# A helical minibinder against an aphid MADF domain-containing protein

The starting design is a 90-residue minibinder whose two long helices lie across a MADF domain-containing protein from Aphidinae. Every structure and binding verdict here comes from computation rather than experiment.

Target sequence: MSTEKVWNQDEILKLIDLVQQSENIWNPAHNLYKNRIRRTDSINEIAKILGVSQQEVDKKWKTVQSQFRREQHKVKTKKSGAGTEDSYTSAWYLYRPLSFLSDRNKPKNTRDTYEAQVITTLFK

Starting binder: SLRDILKEISDKFLEMIAKKAKMQDHIDDLESYLYDLEYYEQYGDEEELQEIKDLKVEIKALKKELKPVIKEHDAVRKKWRKALRDYLNQ

Predicted complex (target, then binder):
Amino acid sequence: MSTEKVWNQDEILKLIDLVQQSENIWNPAHNLYKNRIRRTDSINEIAKILGVSQQEVDKKWKTVQSQFRREQHKVKTKKSGAGTEDSYTSAWYLYRPLSFLSDRNKPKNTRDTYEAQVITTLFK
Amino acid sequence: SLRDILKEISDKFLEMIAKKAKMQDHIDDLESYLYDLEYYEQYGDEEELQEIKDLKVEIKALKKELKPVIKEHDAVRKKWRKALRDYLNQ
């Protein structure tokens, strides 16, 4: 049974900052996003900077990213609770540092965007 | 009036644009999650390996549900374009 590294908050924040700088790890619009060799290279570089193994970086980033997806889901779906107190604000200290993951969606359909703007112009 | 007709179909078109975008954004989030899970598969436990299989099934089902939404969106766009032309040509 392997012993897992215990990450303190500063180490986790440093990891997140380094991942943010390595766009190919998190941005589907990046031309190297689906390049597994380049993702592995970027993760290895982060591991060297942090003084930990590649395995520890992979495990921690997987965990942090999964928790962020769960927090985002809570934020996006809380409107189903109805009322003025139906909003959910994450108390998780990594939510704001991880907000760059919210912008990783594909470019929106530009035709739909234009046509919606035409409607707005006509009826404003 | 032609303006009233255009307003009614414009409201429906905006509804369809939003519905299509929301469904596609959800699918895109799940596909990115699936890619990450597959990249880290060697570190996955039995539950995560089952999650990969379940996620593939869910994405396939959501894409199947999206097809009729796209068809309705496109049909509404056609009606909207006609109403817009009629309004602008009066």
């Amino acid at each position: 049974m392997s012993t897992e590294k215990v990450w303190n908050q500063d180490e986790i924040l440093k990891l997140i900052d380094l991942v943010q700088q390595s766009e190919n790890i998190w941005n589907p619009a990046h031309n190297l996003y689906k390049n597994r060799i380049r993702r592995t290279d970027s993760i290895n570089e982060i591991a060297k900077i942090l003084g930990v193994s590649q395995q520890e970086v992979d495990k921690k980033w997987k965990t942090v990213q999964s928790q962020f997806r769960r927090e985002q889901h809570k934020v996006k779906t809380k409107k189903s609770g109805a009322g003025t107190e139906d909003s959910y604000t994450s108390a998780w200290y990594l939510y704001r540092p991880l907000s760059f993951l919210s912008d990783r969606n594909k470019p929106k359909n530009t035709r739909d965007t234009y046509e919606a703007q035409v409607i707005t112009t006509l009826f404003k | 009036s032609l303006r009233d007709i255009l307003k009614e179909i414009s409201d429906k078109f905006l509804e369809m644009i939003a519905k299509k975008a929301k469904m596609q954004d959800h699918i895109d989030d799940l596909e990115s999650y699936l890619y990450d899970l597959e990249y880290y598969e060697q570190y996955g436990d039995e539950e995560e390996l089952q999650e990969i299989k379940d996620l593939k099934v869910e994405i396939k089902a959501l894409k199947k549900e999206l097809k009729p939404v796209i068809k309705e969106h496109d049909a509404v766009r056609k009606k909207w374009r006609k109403a817009l032309r009629d309004y602008l040509n009066q």

At one end, binder L6, S10, F13, L14 and W80 gather around the target's C-terminal helix, from E115 to F123, while binder K20 and R77 pair with target D112. At the other, binder Y35, D36, Y39 and Y40 meet a largely basic surface that includes target K34, R39, K62 and R69. Each mutant is made from the best design so far, the template, and mutated positions always belong to the binder.

## D to N at position 36 and E to I at position 48

Both mutations remove a negative charge: binder D36 forms salt bridges with target R39 and R69, and binder E48 with target K62. The mutant's predicted hold on the target is essentially unchanged. The asparagine hydrogen-bonds to target R39 and the isoleucine rests against target K62, so neutral contacts may make up for the lost charge pairs.

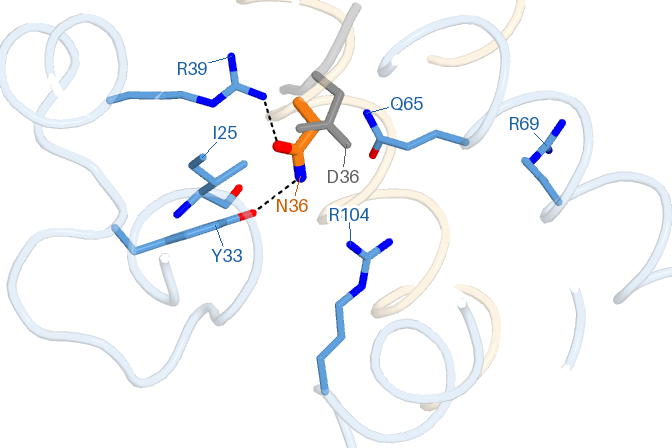
D to N at position 36 near target R39 and R69, with the old side chain gray, the new one orange and target residues blue. Here and below, any dashes link polar atoms that lie close in one sampled model; some don't hold up in repeat predictions, and the text doesn't count them.

## Y to R at position 39

Binder Y39 lies against target R36 and R39 and hydrogen-bonds to target T40. Arginine leaves the modelled binder about as sticky as before. It still touches target R39 despite their like charges, and a new salt bridge from binder R81 to target E115 may offset the local losses.

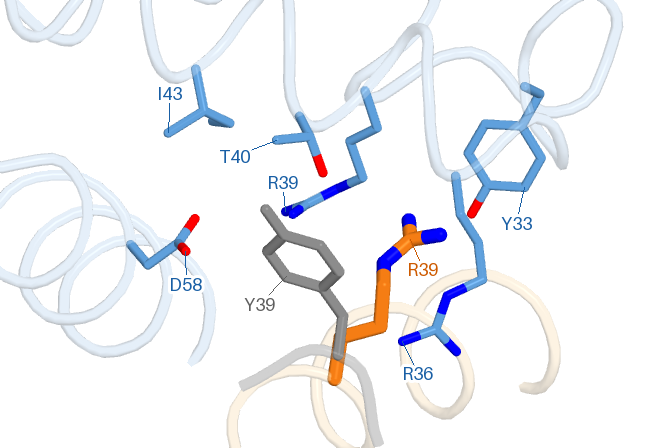
Y to R at position 39, with target R36, R39 and T40.

## S to F at position 10 and Y to M at position 35

Binder S10 sits against target I119, and binder Y35 against target Y33, K34 and R39. This mutant is predicted to bind less tightly than the template. No reliable pose emerges. Phenylalanine could crowd the target helix, or the lost ring at 35 could matter; the two cannot be separated.

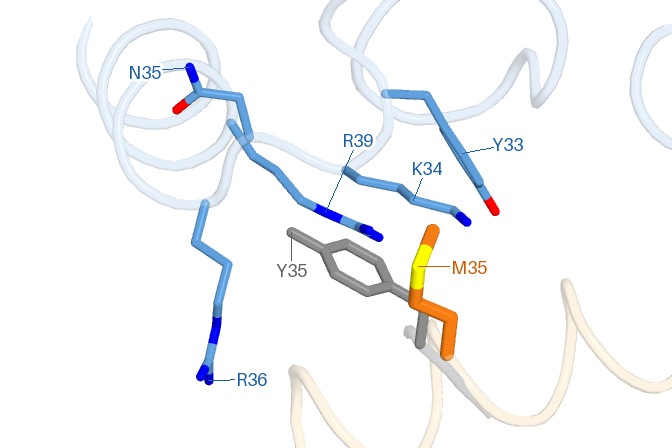
Y to M at position 35, with target Y33, K34 and R39.

## Y to G at position 40 and H to R at position 73

Binder Y40 covers target D58, W61 and K62, while binder H73 hydrogen-bonds to target D112. The computed hold stays about the same. Glycine gives up nearly all the ring's packing, but the arginine's salt bridge to target D112 and new contacts at target N105 may compensate.

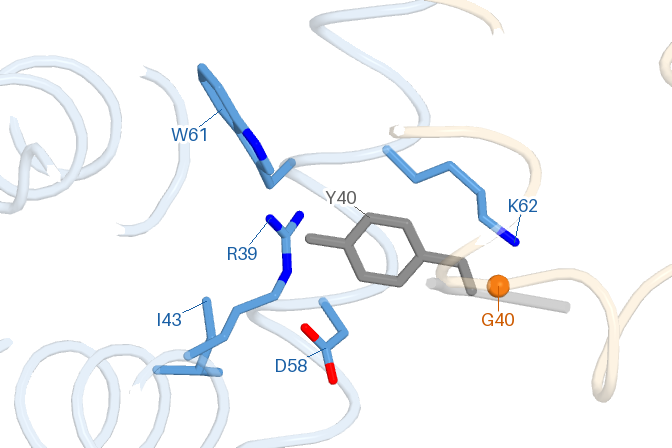
Y to G at position 40, with target D58, W61 and K62.

## S to W at position 32

Binder S32 only grazes target P28, Y33 and R69. Tryptophan makes the binder no more or less sticky in the prediction. It presses against those residues, reaches target L101 and R104, and hydrogen-bonds to target Y33. The contacts do not explain why so much added packing earns nothing.

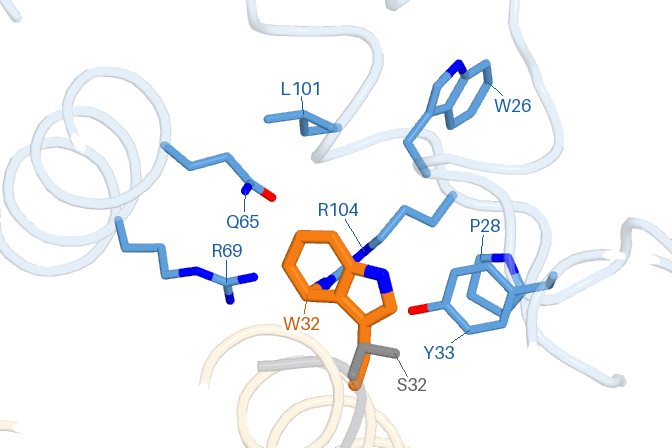
S to W at position 32, with target P28, Y33, R69, L101 and R104.

## Y to H at position 39 and W to R at position 80

Binder Y39 contacts target R36, R39 and T40; binder W80 lies over target E115, V118 and I119. Predicted binding is weaker than the template's, and the pose is uncertain. Putting a charge against those hydrophobic residues is a plausible cause, though the histidine may contribute.

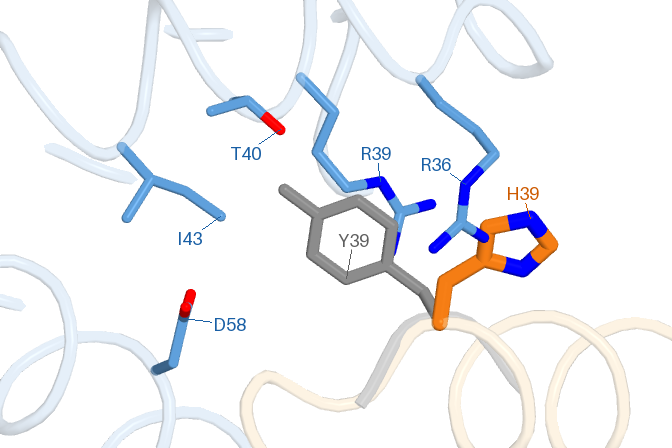
Y to H at position 39 near target R36, R39 and T40, with the mutant laid onto the template's pose.

## R to K at position 3 and F to Y at position 13

Binder R3 touches target F123 and hydrogen-bonds to the backbone of target L122; binder F13 meets target E115 and I119. The expected hold is unchanged. Both substitutions preserve the packing, which probably explains the tie, and the new hydroxyl hydrogen-bonds to target E115.

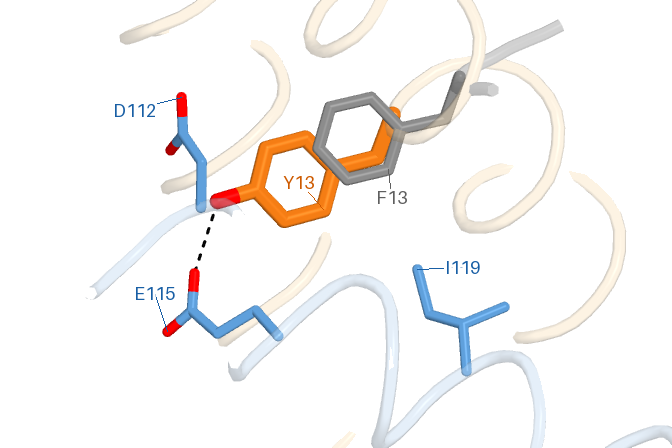
F to Y at position 13, with target D112, E115 and I119.

## Y to H at position 40 and Y to W at position 43

Binder Y40 rests on target D58, W61 and K62, and binder Y43 on target Q55, D58 and K59. The modelled binder is about equally sticky. Histidine keeps target D58 and K62, while tryptophan only brushes target D58. Together with the glycine mutant, this suggests a forgiving patch.

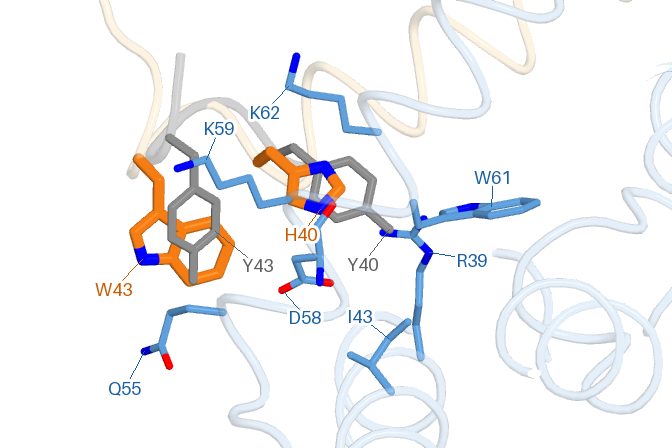
Y to H at position 40 and Y to W at position 43, with target Q55, D58, W61 and K62.

## S to V at position 32

Valine replaces the serine that skims target P28, Y33 and R69. The mutant is predicted to bind about as tightly as the template. Valine settles against target P28, but as with tryptophan, extra hydrophobic surface here seems to offer little.

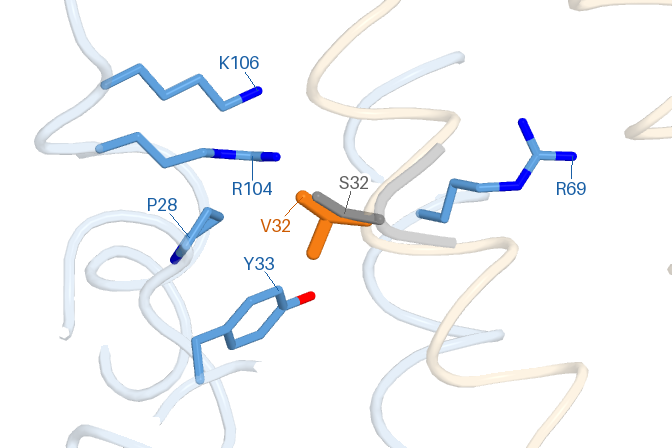
S to V at position 32, with target P28, Y33 and R69.

## S to M at position 10 and Y to Q at position 39

Binder S10 faces target I119, and binder Y39 engages target R36, R39 and T40. The predicted hold is far weaker, with no dependable pose to inspect. Both mutants that enlarge position 10 lose ground, hinting at limited room, but each carries a second mutation.

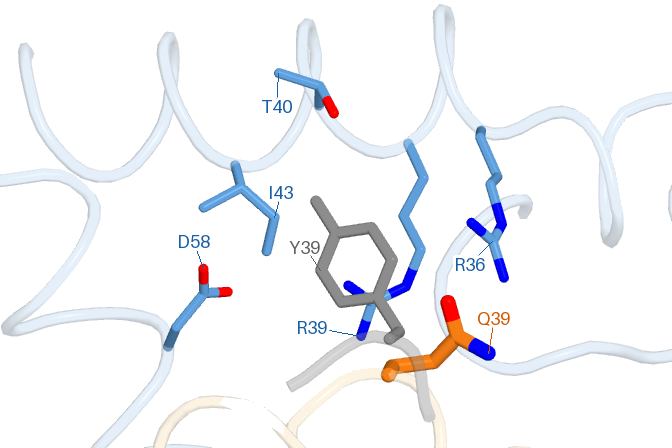
Y to Q at position 39, with target R36, R39 and T40.

## Y to N at position 39 and E to R at position 48

This mutant removes the ring beside target R36 and R39 and reverses the charge paired with target K62. Computed stickiness stays about level. The pose shifts, leaving the asparagine without a stable partner and the arginine near the like-charged target R70. New packing against target S66 and R70 may absorb the cost.

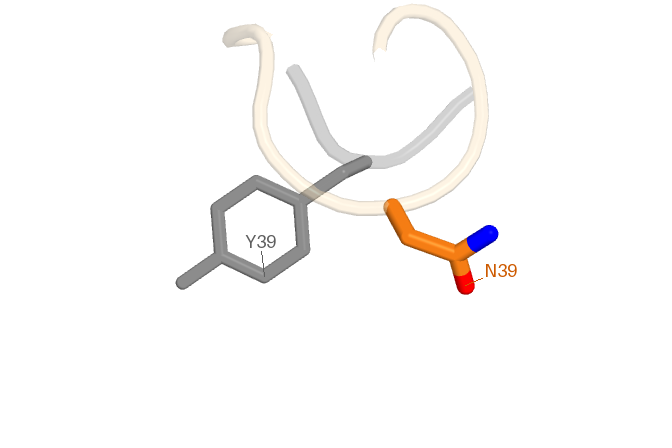
Y to N at position 39, with the template laid onto the mutant's pose and no target residue near enough to draw.

## Y to W at position 33 and G to A at position 44

Binder Y33 leans on target R69, while binder G44, in the loop between the helices, has no lasting target contact. The mutant is predicted to bind more tightly and becomes the template. Tryptophan spreads across target Q65, F68 and R69, alanine just reaches target K62, and binder D36 gains a salt bridge to target R104. Broader packing or a stiffer loop could be responsible.

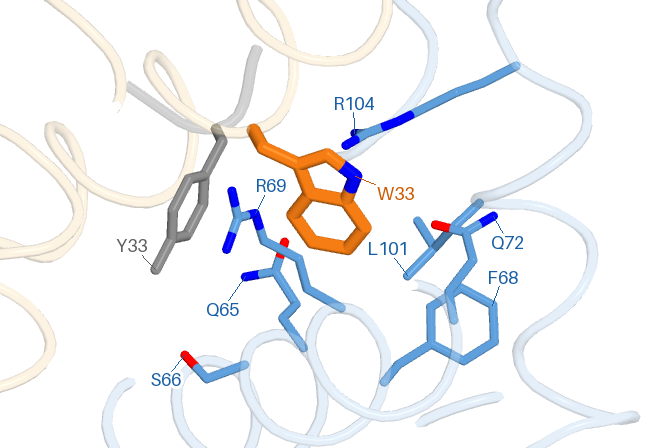
Y to W at position 33, with target Q65, F68 and R69.

## R to V at position 3 and Y to W at position 35

Binder R3 contacts target L122 and F123; binder Y35 lies on target Y33, K34 and R39. The modelled hold matches the new template's. Valine scarcely reaches target F123, and tryptophan keeps target Y33 and K34. Both old residues' hydrogen bonds to the target backbone disappear, suggesting that they are dispensable.

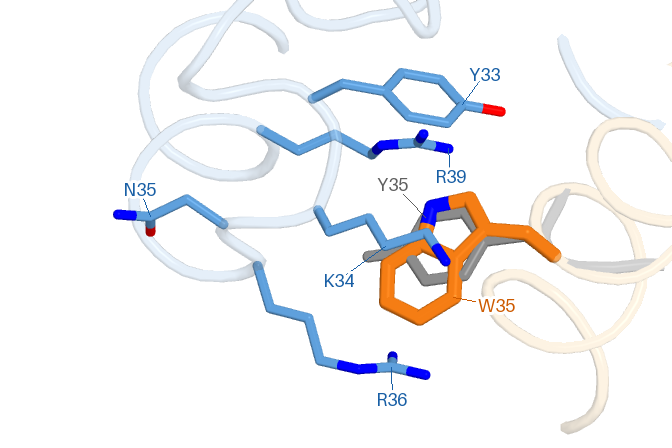
Y to W at position 35, with target Y33, K34 and R39.

## W to Q at position 33 and Y to F at position 35

Binder W33 covers target Q65, F68 and R69. Binder Y35 touches target Y33, K34 and R39 and hydrogen-bonds to that lysine's backbone. The pair renders the binder stickier in the prediction, and both mutations join A44 in the template.

Glutamine makes no persistent contact, whereas phenylalanine keeps the ring's partners and adds target R36. It may fit the aliphatic stems of these basic side chains better without a hydroxyl, although neither mutation is tested alone. Tryptophan at 33 is evidently not required.

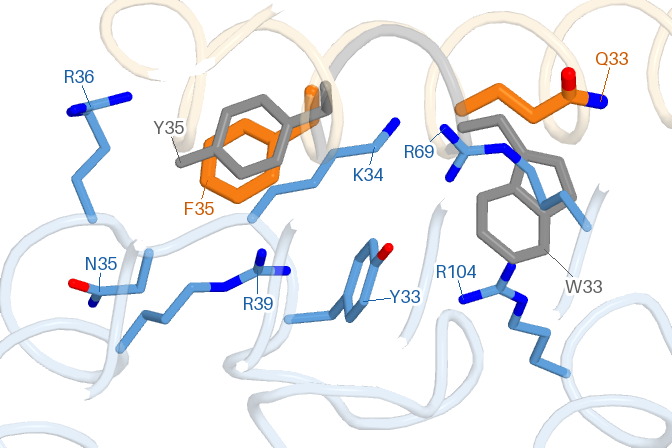
W to Q at position 33 and Y to F at position 35, with target Y33, K34, R36, R39 and R69.

## K to M at position 7 and D to T at position 25

Binder K7 lies along target F123, and binder D25 now only grazes target K108 and T110. Predicted binding is about as tight as the template's. Methionine keeps the contact with target F123 and threonine lightly touches target N105 and P107, so presumably little new surface is buried.

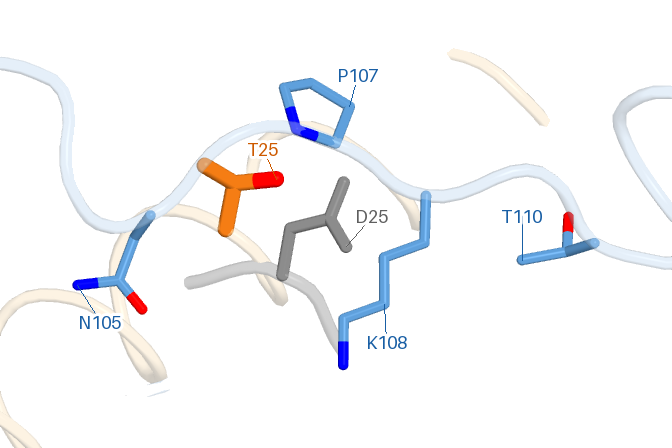
D to T at position 25, with target N105, P107, K108 and T110.

## S to G at position 32 and Y to L at position 39

In this template, binder S32 touches target P28, while binder Y39 nestles against target R36, R39 and I43 and hydrogen-bonds to target T40. The computed hold is much weaker. The pose shifts, glycine loses contact, leucine hardly reaches target R39, and binder F35 comes away from target R36 and R39.

Glycine may loosen the helix just as the tyrosine's support is removed. Since the starting design tolerates arginine or asparagine at 39, losing the ring may not be the whole explanation.

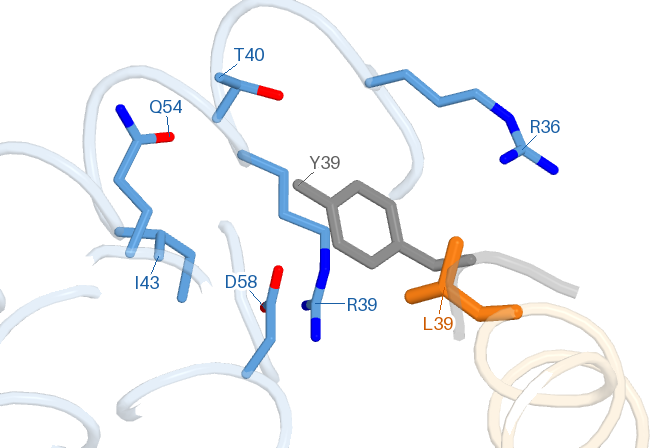
Y to L at position 39, with target R36, R39, T40 and I43.

## D to L at position 25

Binder D25 makes only glancing contact with target K108 and T110. Leucine makes the modelled binder stickier and is carried forward. It fits against target K106 and P107, while binder D28 and S32 engage target N105. This loop probably rewards a nonpolar side chain with enough reach, which the shorter, more polar threonine lacks.

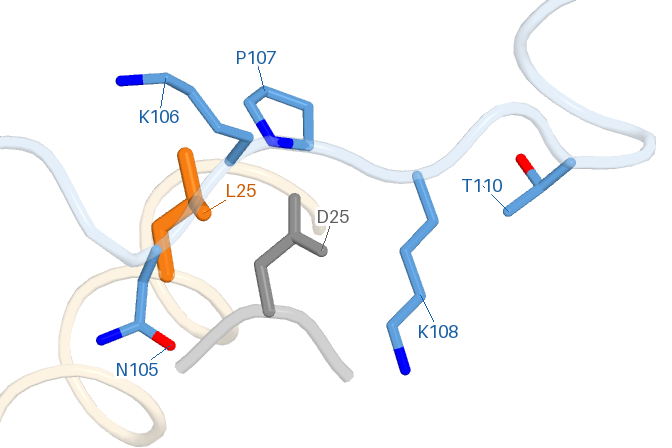
D to L at position 25, with target N105, K106, P107 and K108.

## L to R at position 84

Binder L84 just brushes target L122. The mutant is predicted to bind far less tightly than the template and is not kept. Arginine touches target V118, and distant contacts with target N105 and K106 are lost while others form. These changes hardly explain so large a drop; perhaps the leucine supports packing between the binder's own helices, which a charge would disturb.

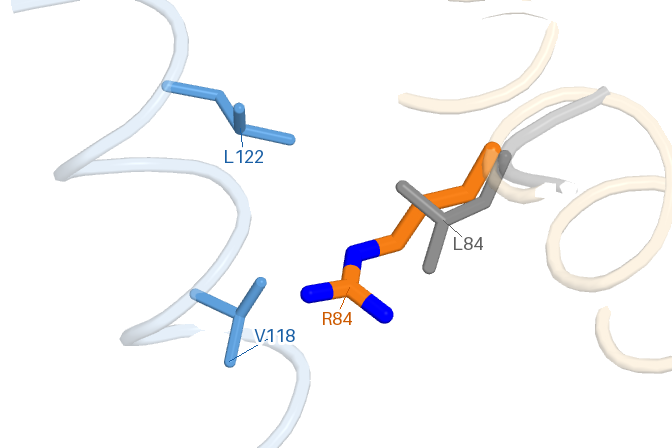
L to R at position 84 near target V118 and L122, with the template laid onto the mutant's pose.

## The resulting design

The best design carries D to L at position 25, Y to Q at position 33, Y to F at position 35 and G to A at position 44. Its predicted binding is far better than the start's, and its interface is modelled with confidence.

Final binder: SLRDILKEISDKFLEMIAKKAKMQLHIDDLESQLFDLEYYEQYADEEELQEIKDLKVEIKALKKELKPVIKEHDAVRKKWRKALRDYLNQ

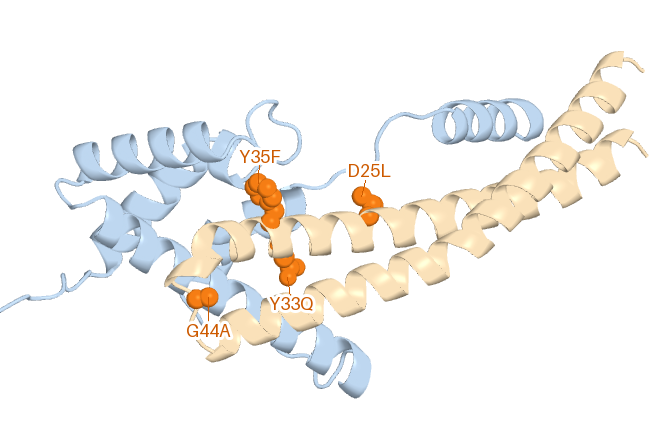
The whole final complex, with the target pale blue, the binder pale orange and side chains that differ from the start as orange spheres.

## What this target wants from a binder

Along the target's C-terminal helix, the predictions favor a hydrophobic face built from binder L6, F13, L14 and W80, bordered by binder K20, H73 and R77 as partners for target D112 and E115. They favor keeping leucine at 84, despite its slight target contact. Arginine there is best avoided, as are arginine at 80 and bulk at 10, though those last two warnings rest on double mutants.

At the target loop around K106 and P107, the predictions favor leucine at binder position 25, the only gain traced to a single mutation.

On the basic surface, the best model places binder F35 and Y39 against the stems of the target's basic side chains, with binder D36, E48 and E51 supplying opposite charges. Binder Q33, F35 and A44 all arrive in paired gains, so their individual worth is uncertain. Positions 36, 40, 43 and 48 accept the substitutions tried on the starting design, and extra bulk at 32 brings no predicted benefit. The combination to avoid on this surface is glycine at 32 with leucine at 39.